The target is a bacterial L,D-TPase catalytic domain-containing protein.

Target sequence: MQKAASTGKNDIGNTYVEIDLSRQHLWFYKAGRLITEGDIVSGNVNNDCATPAGIYSLVYKQKDTVLKGQGYASPVNFWMPFNGGIGIHDASWRYNFGGDIYTTNGSHGCINAPYDLANKIFNNIEPGTPVVCYNE

Starting minibinder sequence: QTYPEMALELIEEVLREAKYFSSEMISLIGIMAYILRMMREEDSEEKKAELFENLKVNYEGVKELIAQ

Folding the sequences together gives this model.
């Protein structure tokens, strides 16, 4: 059964990515069917890097990207930006996801996913797909 | 000295130098270790050199945090 968007007031269709920042979990639906889901790590709320809540859209997708910022360079296999420099990507240097990791060891704002989750999203998502980030 | 050996030396250096490890330092060192694993699986010396350049960015990030 397809899960409706958290906003409840506008139908975003039956193909979208849903990210619950409080639960640190992601679901991807395509044509009303759950394609994949899993725990993620979002931006560090205690280091001024919280992932912003909102309704976005996937801008593009790219394989084998090095994400660079001040003092870091992170090779990722799957890059799926939806809000400026913020996107979904695999974080193969992480061993654990979900829980309260984002309060102590969160990202710079991106959604860090396990390899298999990022791979499954990447192979099924298209530019323009809504990406909904919210807190409970 | 091979690229993996050079990379390991930089990782060991920052582990010896730091008196404490912030969460950001742990993340950067984790990325360095991941890049080292990528180097060990890579056959191309040119690609190993590119990976080493990316590893050095994270090394410099750790060094900057230590200096704070």

All structures and binding effects here are computed rather than measured, and they could be mistaken.

## Step 1: position 38

Is replacing the binder's methionine 38 with arginine likely to hurt the interaction? Yes, the predicted loss is large. Met38, on the second helix, rests against the target's Pro75, which arginine only grazes. A nonpolar proline ring probably suits methionine better than a charged partner. The starting design remains the parent, the best design so far.

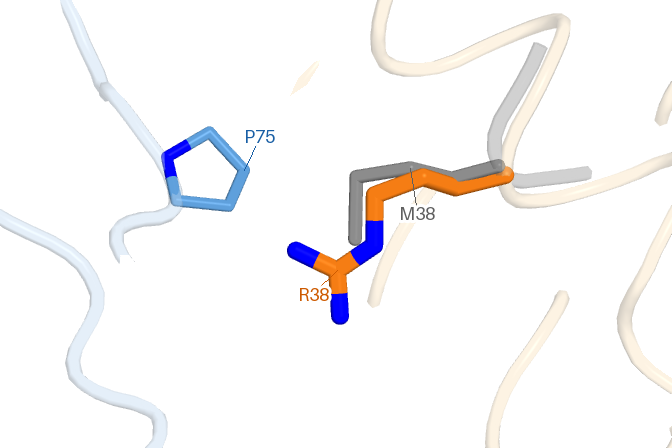
Methionine 38 to arginine near Pro75, with the old side chain gray, the new one orange and target residues blue. In every panel, a dashed line is a polar contact in that particular model; only those that persist from model to model count as bonds in the text.

## Step 2: positions 22, 23 and 39

Does changing serine 22 to threonine, serine 23 to proline and methionine 39 to isoleucine enhance predicted binding? Yes, and this variant becomes the parent. Pro23 stays against the target's Asn105 but gives up serine's hydrogen bond to the Thr104 backbone. Positions 22 and 39 have no steady target contact before or after. Proline may steady the start of the second helix, though no single replacement can take the credit.

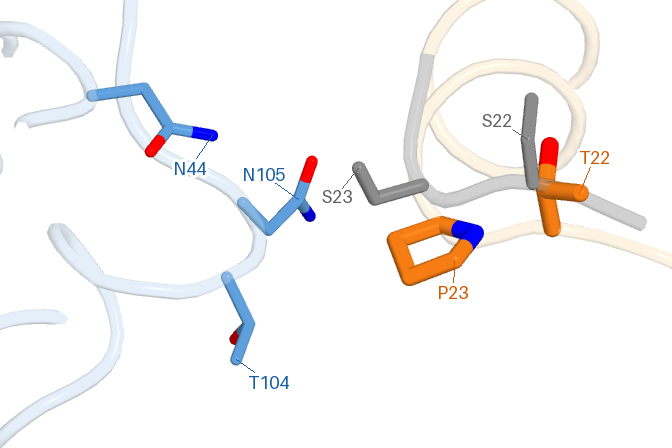
Serine 22 to threonine and serine 23 to proline, with the target's Asn44, Thr104 and Asn105.

## Step 3: position 57

True or false: valine 57 to alanine changes predicted binding very little. False; it deteriorates sharply. Val57, on the third helix, sits against the target's Tyr72 and Ala73, which alanine seems too short to reach properly. The binder's Tyr34 also loses a hydrogen bond to the target's Asn77, and its Asn58 loses packing against Ala73. Valine stays.

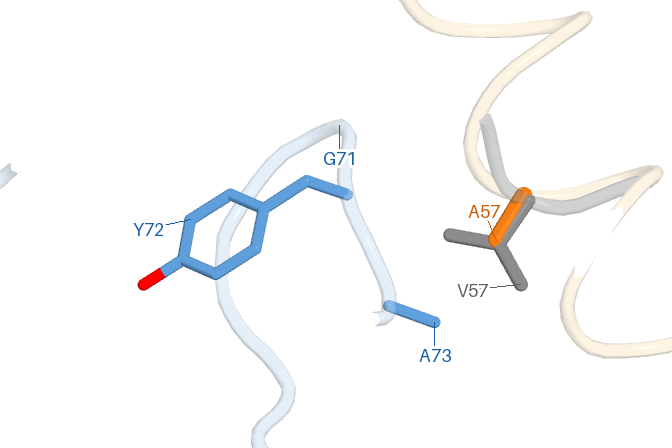
Valine 57 to alanine, with the target's Gly71, Tyr72 and Ala73.

## Step 4: position 31

Should we expect isoleucine 31 to methionine to weaken binding? Yes, considerably. Both side chains reach from the second helix to the target's Ser74 and Trp93, but with methionine the binder's Tyr34 loses its hydrogen bond to Asn77. Isoleucine's compact, branched shape may hold this region in place better than a flexible chain, and it is retained.

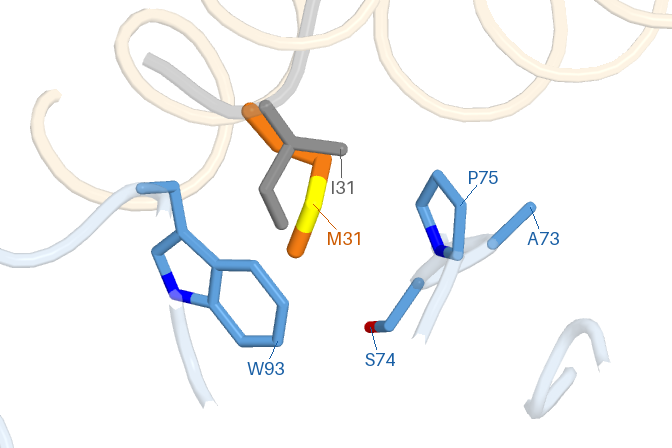
Isoleucine 31 to methionine, with the target's Ala73, Ser74, Pro75 and Trp93.

## Step 5: position 28

Does leucine 28 to lysine improve predicted binding? No, it greatly reduces it. Leu28, on the second helix, lies against the target's Tyr72, while the lysine variant cannot be placed reliably on the target. Trading a hydrophobic contact for a charge is a plausible cause. The parent is unchanged.

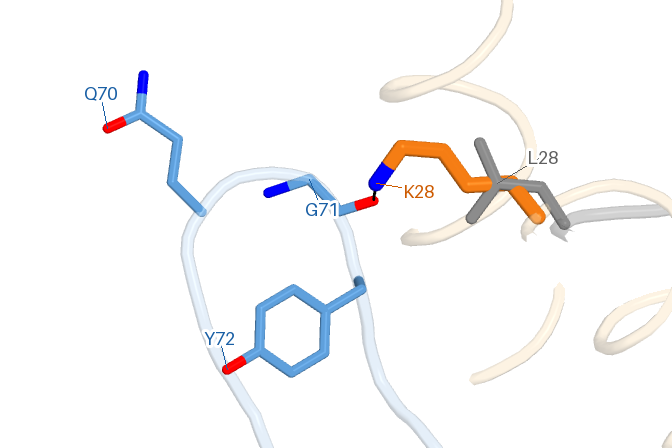
Leucine 28 to lysine, with the target's Gln70, Gly71 and Tyr72.

## Step 6: position 28

True or false: leucine 28 to tyrosine makes little difference to modelled binding. False; it falls steeply. Tyrosine forms a hydrogen bond to the target's Gly71 backbone but gives up leucine's contact with Tyr72. The binder's Ile31 also eases away from Ser74, and its Asn58 from Tyr72 and Ala73. The larger ring apparently disturbs more than its hydrogen bond repays, so leucine stays.

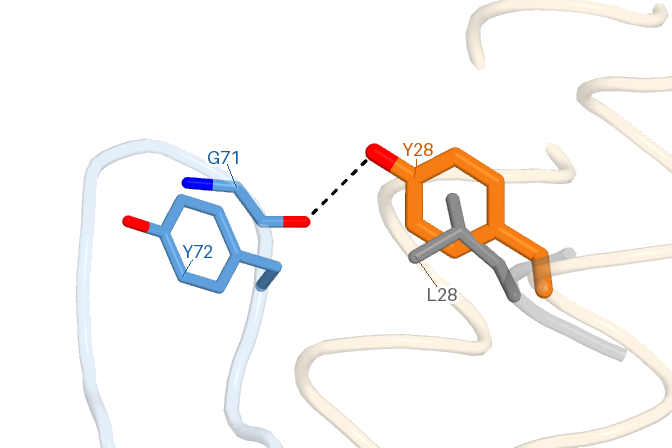
Leucine 28 to tyrosine, with the target's Gly71 and Tyr72.

## Step 7: position 61

Would glycine 61 to isoleucine be likely to harm the interaction? Yes, severely: the variant has no dependable modelled placement and is dropped. Gly61, on the third helix, just brushes the target's Gly71. There may be no room for a branched side chain where the two backbones approach.

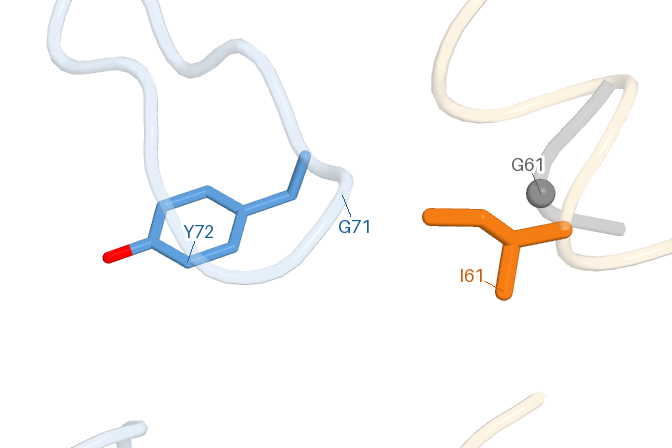
Glycine 61 to isoleucine, with the target's Gly71 and Tyr72.

## Step 8: position 30

Is glycine 30 to aspartate predicted to strengthen binding? Yes, and Asp30 joins the parent. Glycine lightly touches the target's Trp93, and aspartate lightly touches both Trp93 and Tyr95. Such faint contacts hardly explain the gain. Replacing flexible glycine may stabilize the second helix, with a polar side chain suiting the edge of the interface.

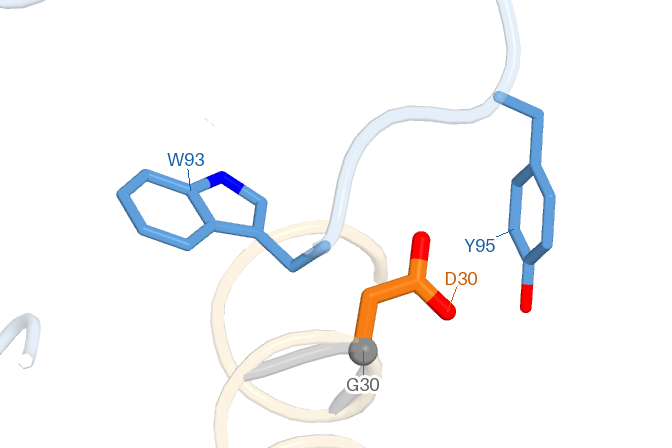
Glycine 30 to aspartate, with the target's Trp93 and Tyr95.

## Step 9: position 31

True or false: isoleucine 31 to phenylalanine leaves predicted binding much as it was. False; it is far weaker. The ring keeps the contacts with the target's Ser74 and Trp93 and adds Tyr72. Yet, as with methionine, the binder's Tyr34 loses its hydrogen bond to Asn77. Shape seems to matter more here than extra hydrophobic surface, and isoleucine remains.

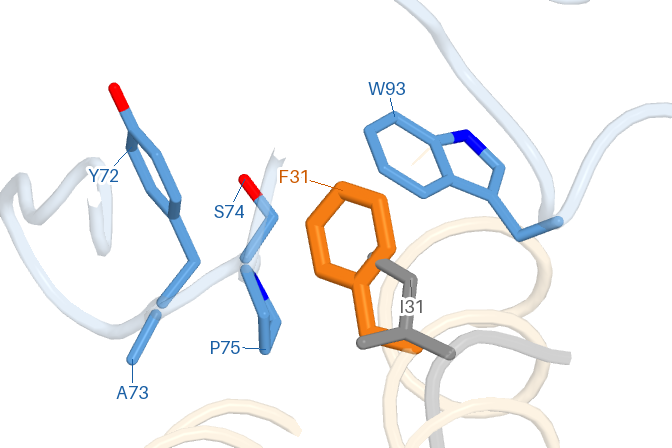
Isoleucine 31 to phenylalanine, with the target's Tyr72, Ser74 and Trp93 among the residues shown.

## Step 10: positions 54, 57 and 58

Are asparagine 54 to valine, valine 57 to asparagine and asparagine 58 to valine together likely to hurt binding? Yes, greatly, and the modelled placement becomes unreliable. In the parent, Asn54 meets the target's Val66, while Val57 and Asn58 lie against Tyr72 and Ala73. Valine at 58 cannot make asparagine's side-chain hydrogen bond to the Ala73 backbone, and position 57 turns polar. Either could matter, but the effects cannot be separated. None of the replacements is kept.

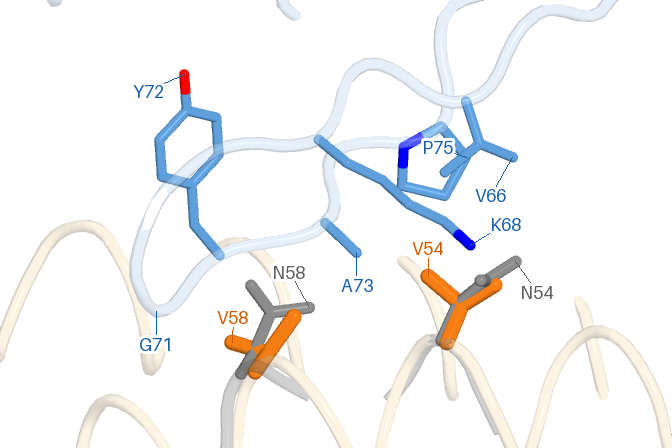
Asparagine 54 to valine and asparagine 58 to valine, laid onto the parent's pose near the target's Val66, Tyr72 and Ala73.

## Step 11: position 30

Does aspartate 30 to tryptophan enhance modelled binding? No, it lowers it substantially. Aspartate only skims the target's Trp93 and Tyr95, whereas tryptophan settles against Tyr95. The closer contact does not explain the loss, though this edge may tolerate a bulky, nonpolar ring poorly. Aspartate stays.

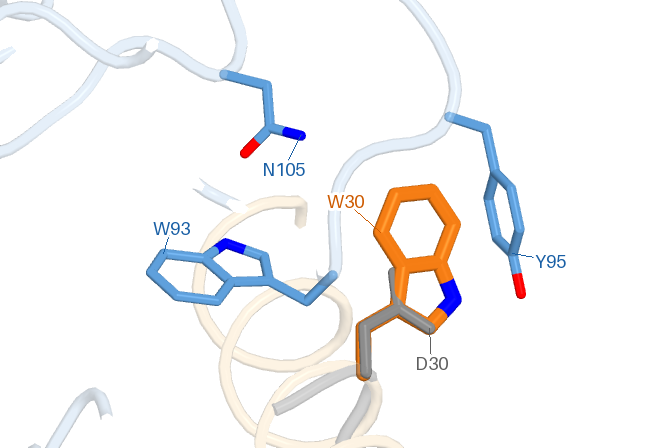
Aspartate 30 to tryptophan, with the target's Trp93, Tyr95 and Asn105.

## Step 12: position 28

True or false: leucine 28 to isoleucine has little effect on predicted binding. False; it weakens. Isoleucine gives up the contact with the target's Tyr72 and merely grazes Gly71, and the binder's Ser27 loses its hydrogen bond to Asn105. Branching nearer the backbone probably changes the reach of an otherwise similar side chain. Leucine is kept.

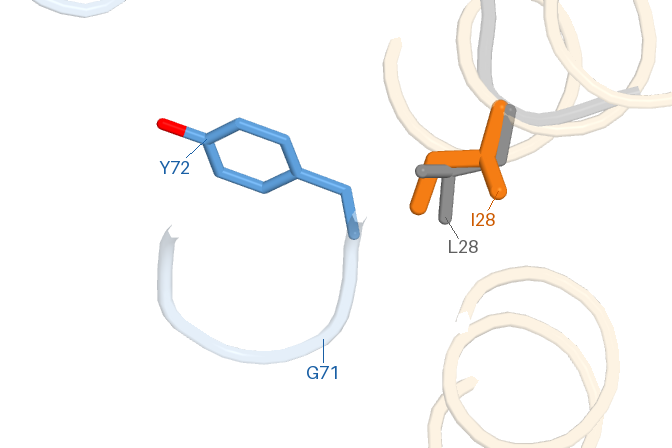
Leucine 28 to isoleucine, with the target's Gly71 and Tyr72.

## Step 13: position 54

Is asparagine 54 to glutamate expected to damage the interaction? Yes, heavily, so it is set aside. Glutamate keeps the contact with the target's Val66, reaches Ala73 and forms a salt bridge with Lys68. That looks attractive, but the cost of drawing a charge out of water and against nonpolar side chains may outweigh it.

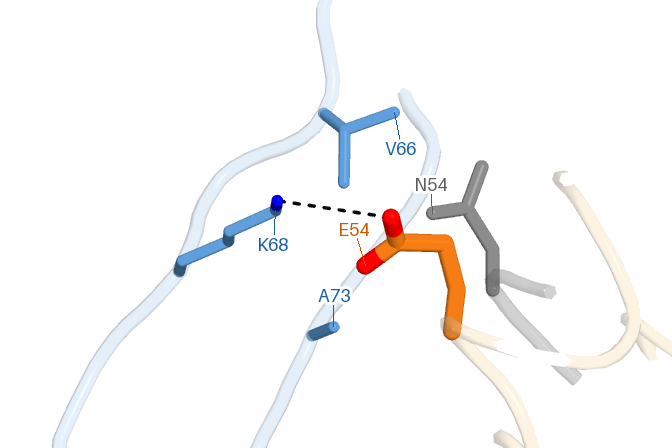
Asparagine 54 to glutamate, with the target's Val66, Lys68 and Ala73.

## Step 14: position 30

Does aspartate 30 to glutamate improve predicted binding? No, it is about the same. Both acids make only glancing contact with the target's Trp93 and Tyr95, suggesting that their difference in length matters little here. The parent keeps aspartate.

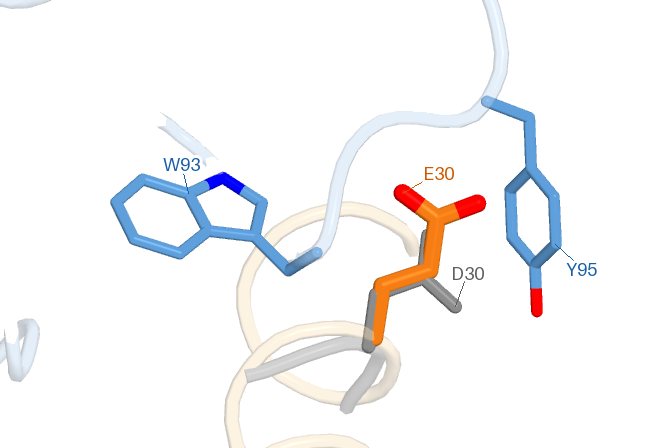
Aspartate 30 to glutamate, with the target's Trp93 and Tyr95.

## Step 15: position 33

True or false: alanine 33 to lysine changes predicted binding very little. True. Neither residue makes a steady contact with the target from this spot on the second helix, so the added charge probably stays in water. Alanine is retained.

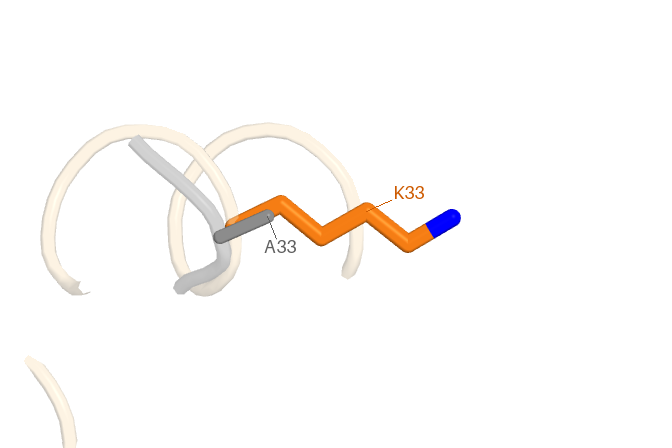
Alanine 33 to lysine, with no target residue close enough to be drawn.

## Step 16: position 57

Is valine 57 to histidine likely to hurt binding? Yes, the prediction is weaker. Histidine preserves the contacts with the target's Tyr72 and Ala73 and adds hydrogen bonds to the backbone of Gly69 and Tyr72. However, the binder's Ser27 loses its hydrogen bond to Asn105. The larger, more polar ring may shift how the binder sits, and valine remains.

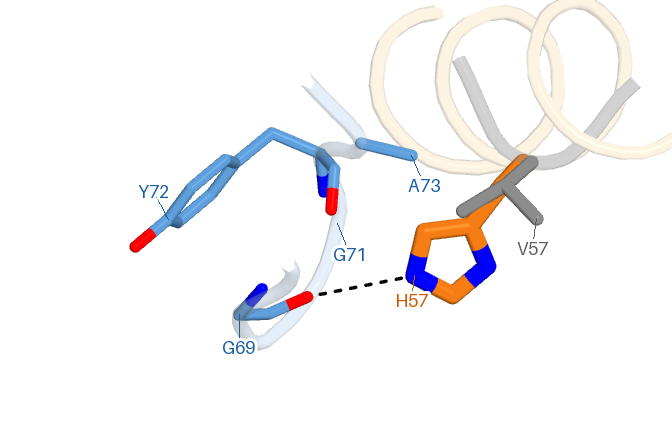
Valine 57 to histidine, with the target's Gly69, Gly71, Tyr72 and Ala73.

## Step 17: positions 30, 54 and 58

Does combining aspartate 30 to glutamate, asparagine 54 to leucine and asparagine 58 to glutamate enhance predicted binding? No, it drops sharply, and the variant, with no trustworthy placement, is discarded. Glu30 was roughly neutral alone, which points toward the third helix. Leu54 changes the side chain facing the target's Val66, and Glu58 lacks the amide with which Asn58 can donate a hydrogen bond to the Ala73 backbone. Neither was tested alone.

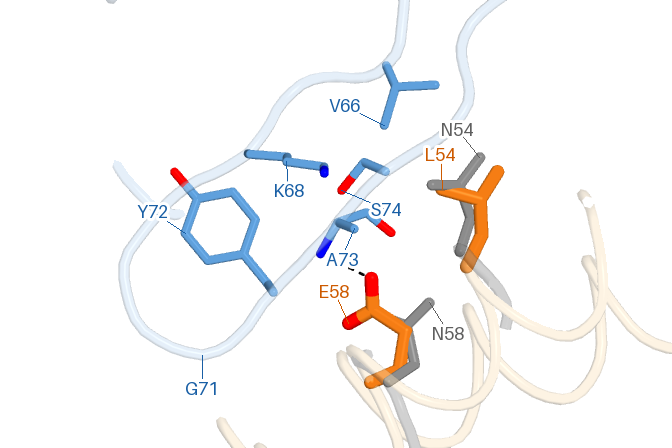
Asparagine 54 to leucine and asparagine 58 to glutamate, near the target's Val66, Lys68, Tyr72 and Ala73.

## Step 18: position 54

True or false: asparagine 54 to isoleucine leaves modelled binding nearly unchanged. False; it improves, and the replacement is kept. Isoleucine extends the contact with the target's Val66 to Ala73, covering the same residues as glutamate with chemistry that probably suits them better. The binder's Tyr34 also gains contact with Pro75. The gain comes despite Ser27 losing its hydrogen bond to Asn105 and Ile31 easing away from Ser74.

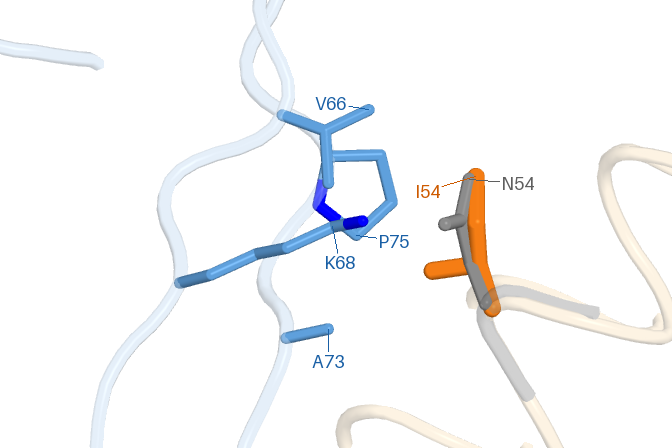
Asparagine 54 to isoleucine, with the target's Val66, Lys68, Ala73 and Pro75.

## What this target wants

The best design carries Thr22, Pro23, Asp30, Ile39 and Ile54. It is predicted to bind far better than the starting design, and its interface is modelled with confidence.

Final sequence: QTYPEMALELIEEVLREAKYFTPEMISLIDIMAYILRMIREEDSEEKKAELFEILKVNYEGVKELIAQ

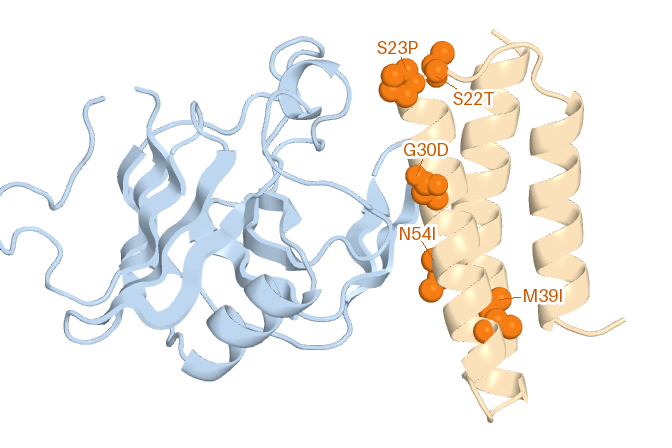
The final complex, with the target pale blue, the binder pale orange and side chains that differ from the start as orange spheres.

The predictions favor closely fitting, mostly nonpolar side chains on two helices. On the binder's second helix, Leu28 meets the target's Tyr72, Ile31 meets Trp93, and Ile35 and Met38 cover Pro75. The binder's Tyr34 lies against Pro75, Ser92 and Trp93 and hydrogen bonds to Asn77, while its Pro23 rests on Asn105. On the third helix, the favored choices are isoleucine at 54 against the target's Val66 and Ala73, valine at 57 against Tyr72 and Ala73, and tiny glycine at 61. Asn58 hydrogen bonds to the Ala73 backbone and seems worth keeping, though it was only replaced in combinations.

Charge fares better at the margins, where position 30 takes either acid and position 33 tolerates lysine. The predictions argue against the charged residues tried at 28, 38 and 54, against bulky side chains at 30 and 61, and against reshaping 28, 31 or 57. A new hydrogen bond, salt bridge or aromatic contact does not by itself improve predicted binding, and preserving the surrounding fit appears to matter more.